Side-chain changes in a minibinder against a Bacillaceae group-specific protein

The target is a protein from the Bacillaceae annotated as a group-specific protein, and the sequence used here may be one domain of it. The site is a mostly helical surface with some adjoining loop, and a 92-residue minibinder meets it with its first two helices.

Target sequence: MKFYIASSLSNKEQVRYLASRLEEKGFLHTYDWTKNENVNTLEKLAAIGEAEKAAVMDANFFILVLPGGFGSHTELGMAIGSGKRIYIYSASNEPFNPEKTTTFYHIDGISKFVGDFDQFVGHIIKMELAYNA

Starting binder: SEEEQEEIEDLMQMLYSMYLMLDFLRGNQSGNPENQRLAAALLREMLNEARARVRARRAQASPENQEAYDQLEAFVDFLESMVSELEERLSQ

Every structure below, and every gain, loss or tie, is a computational estimate rather than a measurement. Each candidate is built from the parent, meaning the best design so far, and compared with it. Mutations are always in the binder, and the target's residues are marked as such.

1. M18Y/E49F changes M18 in helix 1 and E49 in helix 2, both of which rest against target F70. The candidate ranks worse, so the parent stays. Y18 keeps target F70 and adds T74, but F49 finds no steady partner, and binder M46 loses its hold on that same F70. Two new rings may crowd the side chains already gathered there.

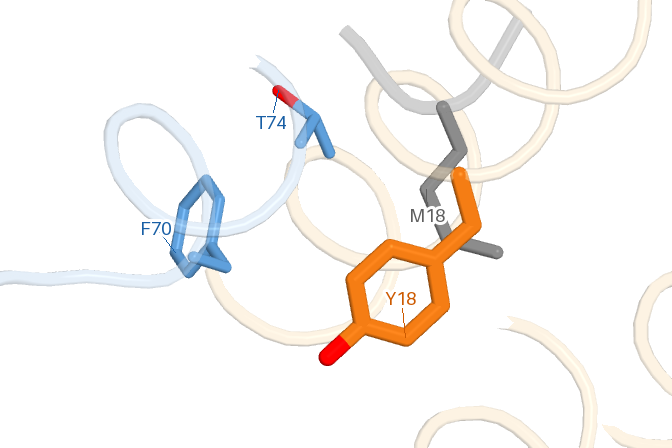
M18Y is shown with target F70 and T74, with the old side chain gray, the new one orange and target residues blue, as in all the close-ups. The close-ups each come from a single predicted structure, whose polar contacts are dashed; some don't hold up in repeat predictions, and the text doesn't count them.

2. F24H/L42I alters F24 in helix 1, which lies across target K53, M57, M78 and S82, and L42 in helix 2, which meets target F104. By the model, this pair is far less likely to bind, and it is dropped. No reliable pose emerges, so there are no new contacts to read. A polar ring may suit the methionines poorly, or isoleucine's early branch may spoil the fit at 42.

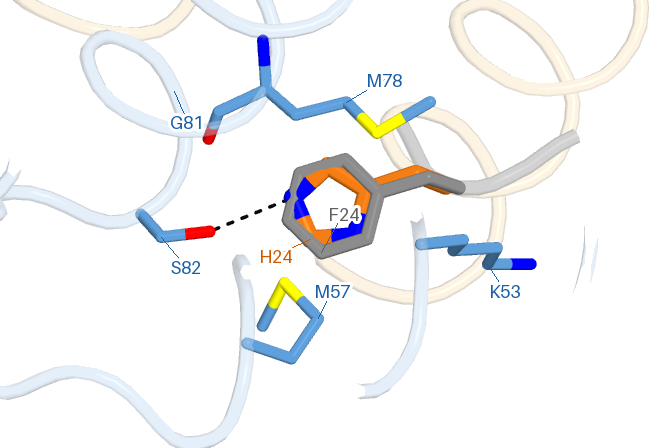
F24H is shown with target K53, M57, M78, G81 and S82.

3. Q13M/A39N replaces a helix 1 glutamine touching target L45 and a helix 2 alanine set against target G77 and I80. It ranks far worse and is discarded. The model cannot place this binder with confidence. A glycine lets a partner helix come very close, so asparagine may be too large and polar here, though Q13M could contribute.

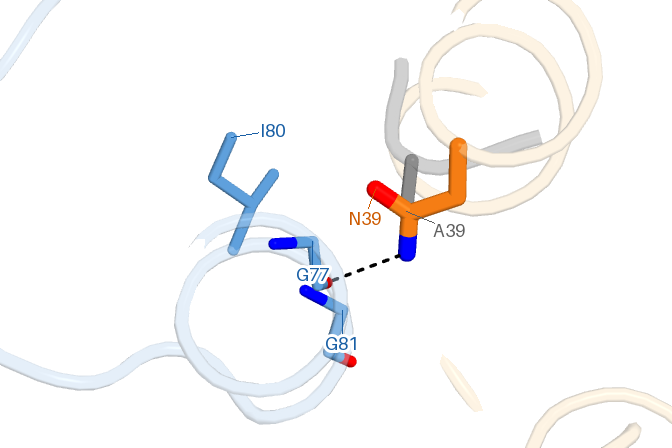
A39N is shown with target G77, I80 and G81.

4. M21E/A39L changes A39 again, along with M21 in helix 1, which covers target T74, G77 and M78. The result is a far worse ranking, and the parent stands. The docking is uncertain. Glutamate would bring a charge onto a largely nonpolar patch, while leucine may not fit where alanine does.

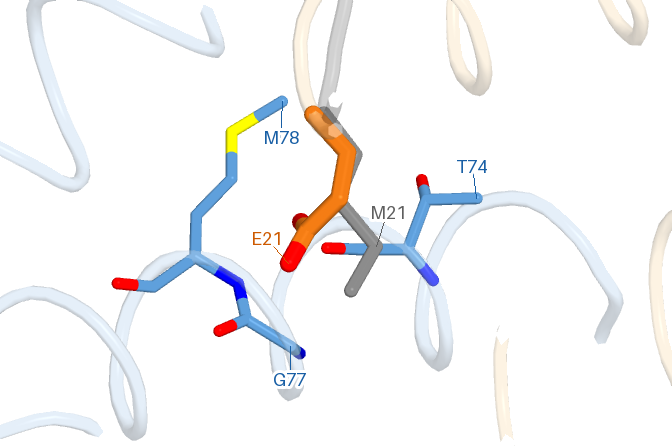
M21E is shown with target T74, G77 and M78.

5. S17D/G31F starts from two marginal contacts: S17 in helix 1 grazes target F70, G71 and T74, and G31 in the loop grazes target G81. This candidate ranks better and becomes the parent. D17 sits against target G71, and F31 spreads over target M57, G81 and S82. Binder Q13 lets go of target L45, and binder A39 loosens from target I80. The ring plausibly buries surface that glycine leaves open, but the two mutations' shares cannot be separated.

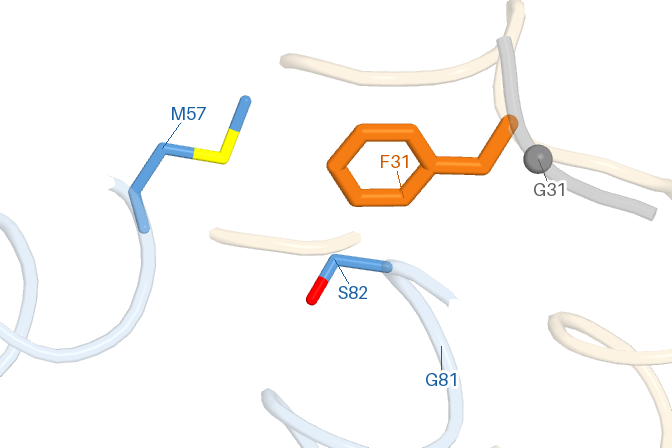
G31F is shown with target M57, G81 and S82.

6. Y16I/D23W falls in helix 1, where Y16 now only brushes target A46 and D23 forms a salt bridge with target K53. The model finds it far less likely to bind, so neither mutation is kept. I16 only skims target L42, and W23 hardly reaches target K53. Losing the charge pair without gaining real packing is the likeliest cause.

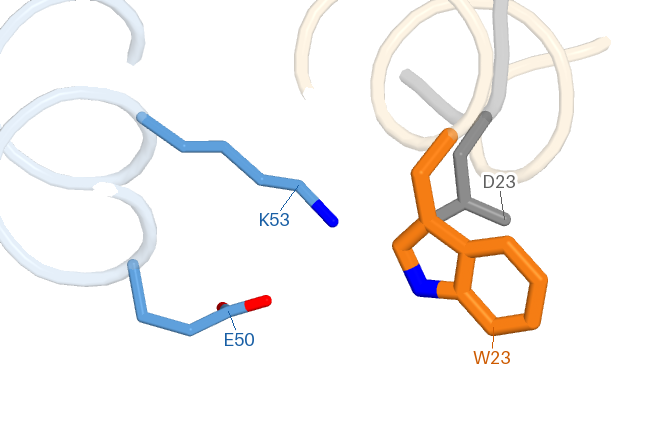
D23W is shown with target E50 and K53.

7. N35W/A41F enlarges two helix 2 residues, N35 against target G81 and A41 against target F104. It ranks far worse, leaving the parent in place. No trustworthy complex is predicted. Both positions already touch the target with modest side chains, so large rings may hold the helix away.

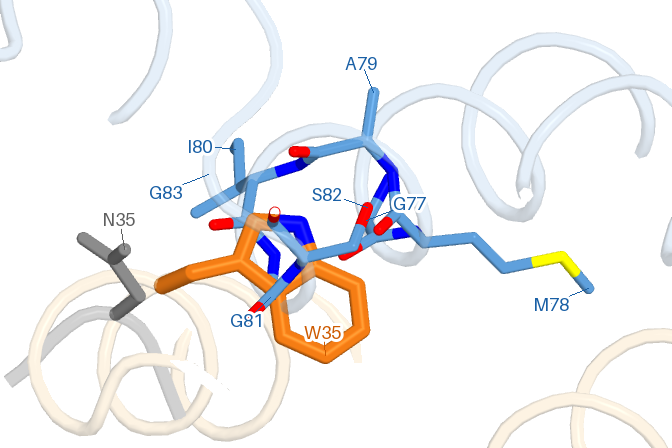
N35W, with the variant laid onto the earlier design's pose, is shown with target G77, M78, A79, I80, G81, S82 and G83.

8. A39E/A50K puts charges on two helix 2 alanines, with A39 lightly touching target G77, I80 and G81, and A50 lightly touching target F70. Binding is far less likely by the model, and the pair is set aside. The pose is unresolved. Asparagine, leucine and glutamate at 39 have now all accompanied large losses, which suggests a shortage of room, although each came with a second mutation.

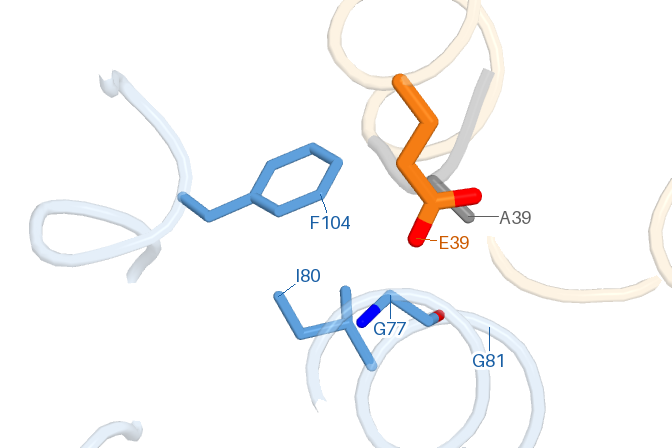
A39E is shown with target G77, I80, G81 and F104.

9. M21N/N28F removes the methionine over target T74, G77 and M78, and changes a loop asparagine at the fringe of target M57. The parent ranks far better than this candidate and is retained. The model settles on no clear binding mode. As with glutamate, a polar side chain at 21 probably cannot replace methionine's nonpolar cover, though F28 may also interfere.

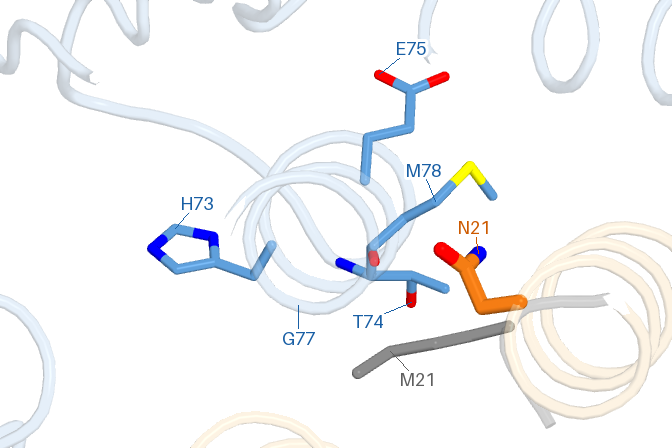
M21N is shown with target H73, T74, E75, G77 and M78.

10. A41V/L42A changes neighbors in helix 2 that both contact target F104, with L42 also reaching target L76 in this parent. The ranking is far worse, and the mutations go no further. With no dependable pose, the reason is a guess: alanine may leave a hollow at 42, and valine, a weaker helix former, may sit badly at 41.

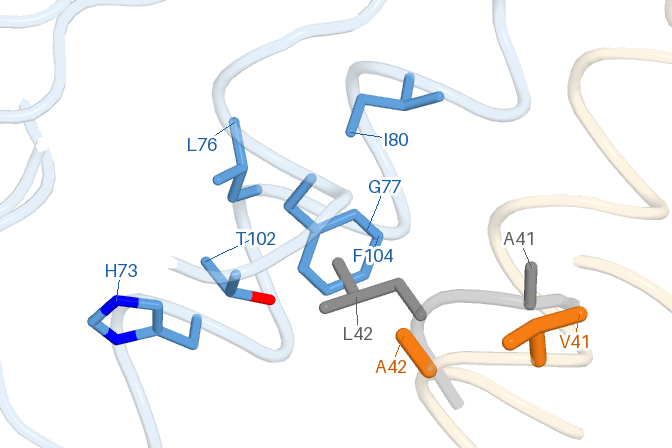
L42A and A41V are shown with target H73, L76, G77, I80, T102 and F104.

11. F31A/M46V trims the loop ring on target M57, G81 and S82, and the helix 2 methionine on target F70, H73 and T74. This one is far less likely to bind by the model and is not kept. Its placement is unreliable. Nonpolar bulk disappears from two separate patches, and either loss could be responsible.

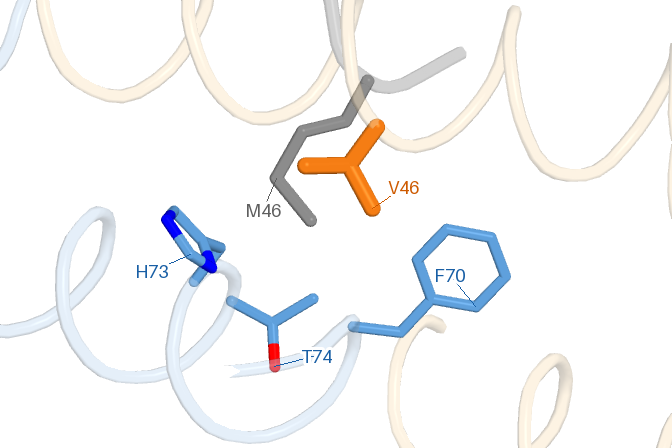
M46V is shown with target F70, H73 and T74.

12. N35D/L38K introduces charges in helix 2, where N35 meets target G81 and L38 meets target I107. It ranks far worse, so the parent carries on. D35 still touches target G81, while K38 lies against target I80 and I107 and hydrogen-bonds to the backbone of target D108. Binder A41 loses target F104. These contacts hardly explain so large a drop, though partly burying two charges may cost more than the new bond returns.

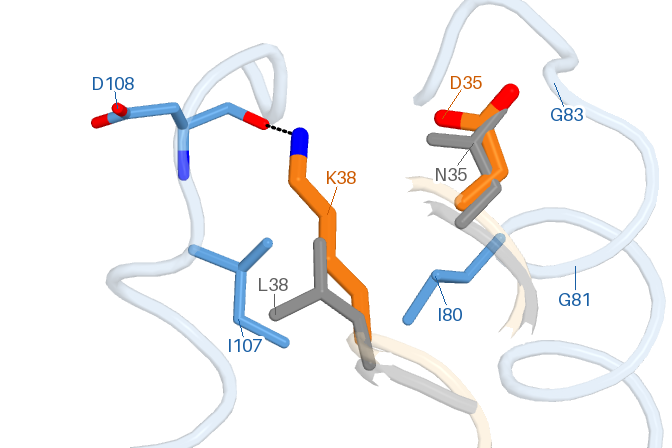
L38K and N35D are shown with target I80, G81, G83, I107 and D108.

13. F24Y/L42A adds a hydroxyl to the ring on target K53, M57, M78 and S82, and shortens the leucine on target L76 and F104. The candidate ranks far worse and is abandoned. The model offers no firm pose. Every candidate lacking L42 has fared badly, which points toward that leucine, but tyrosine may also be a poor fit.

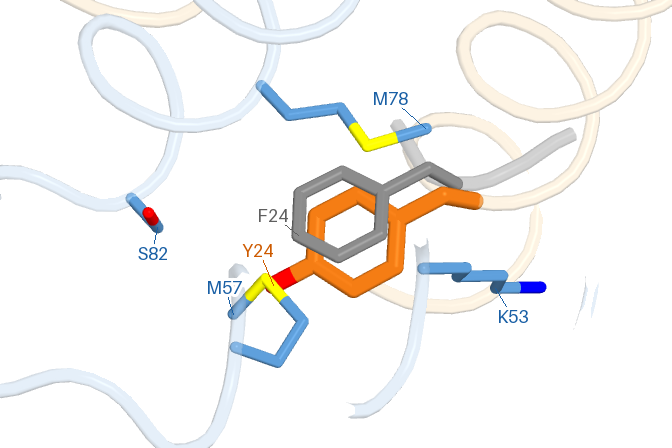
F24Y is shown with target K53, M57, M78 and S82.

14. F24L/L25I changes the same ring and its helix 1 neighbor, which only just reaches target G81. The ranking is about the same, and the parent is unchanged. L24 keeps target K53, M57 and M78 but not S82, and I25 settles against target G81. An aromatic ring at 24 appears dispensable.

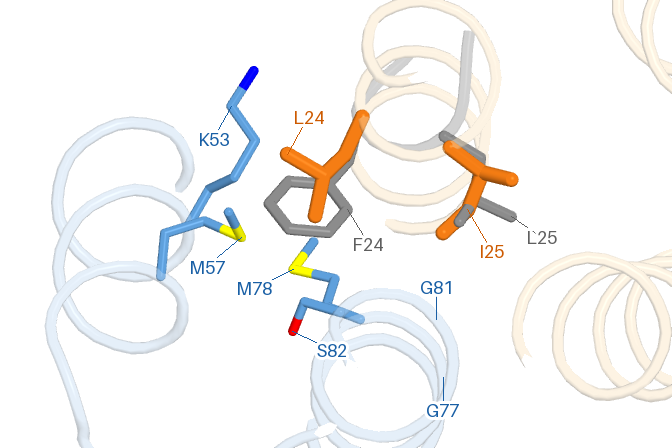
F24L and L25I are shown with target K53, M57, G77, M78, G81 and S82.

15. Y16H/F24A swaps the tyrosine brushing target A46 and cuts the ring on target K53, M57, M78 and S82 down to a methyl group. By the model it is more likely to bind, and it takes over as parent. H16 has no steady target contact, A24 still touches target K53, M57 and M78, and binder L25 now rests on target G81. A smaller residue may let helix 1 seat more snugly, especially with F31 already covering target M57 and S82, but Y16H may also play a part.

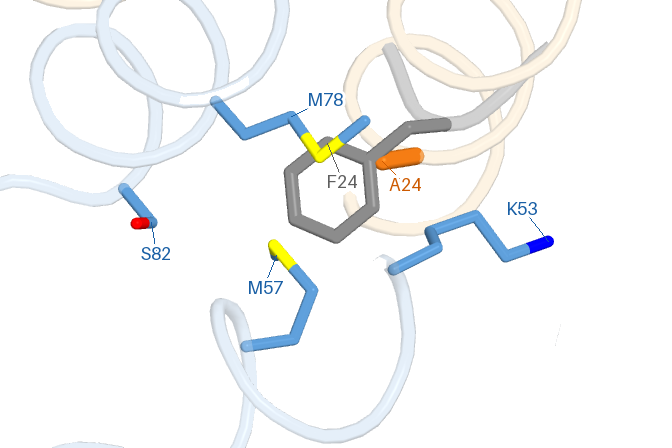
F24A is shown with target K53, M57, M78 and S82.

16. L11I/M46L changes a helix 1 leucine with no steady target contact and the methionine on target F70, H73 and T74. It ranks better, and both mutations are carried forward. I11 also makes no lasting contact, while L46 keeps the methionine's partners. Binder L42 regains target L76, and binder E49 rests on target F70. Leucine may fill this spot with less flexibility than methionine and more reach than valine, though an indirect effect of I11 remains possible.

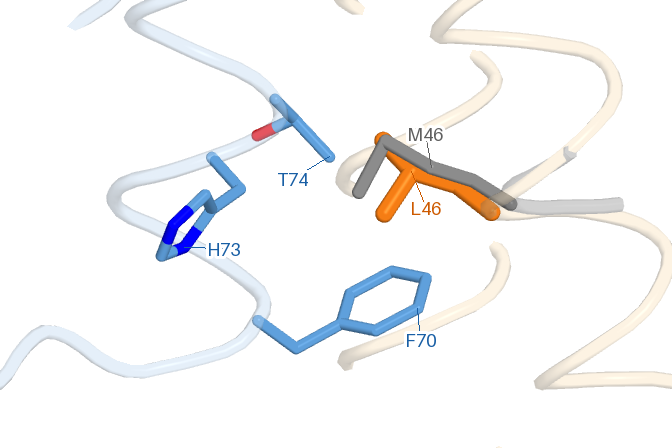
M46L is shown with target F70, H73 and T74.

The best design overall is candidate 16, carrying L11I/Y16H/S17D/F24A/G31F/M46L. It ranks far better than the start, and its predicted interface is confident.

Final binder: SEEEQEEIEDIMQMLHDMYLMLDALRGNQSFNPENQRLAAALLRELLNEARARVRARRAQASPENQEAYDQLEAFVDFLESMVSELEERLSQ

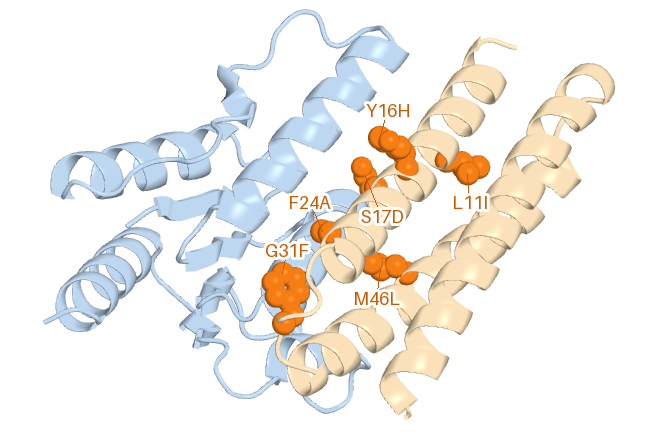
The final complex is shown with the target pale blue, the binder pale orange and the side chains that differ from the start as orange spheres.

Since all mutations came in pairs, the preferences of single positions are inferences. The predictions favor a binder with a core of medium-sized nonpolar side chains: M21 over target T74, G77 and M78, L42 against target L76 and F104, and L46 against target F70, H73 and T74. Binder M14, M18 and E49 surround target F70, binder L38 covers target I107, and the loop's F31 lies over target M57, G81 and S82. Among polar residues, the favored design keeps the salt bridge from D23 to target K53 and the hydrogen bond from Q36 to the backbone of target G81, with D17 ending up against target T74.

The predictions also favor small side chains where the helices approach closely, with alanine at binder positions 24, 39 and 41. They argue against polar replacements at 21, shortening or early branching at 42, valine at 46, charges at 35 and 38, giving up the acid at 23, and large rings at 35 and 41 or crowded around target F70.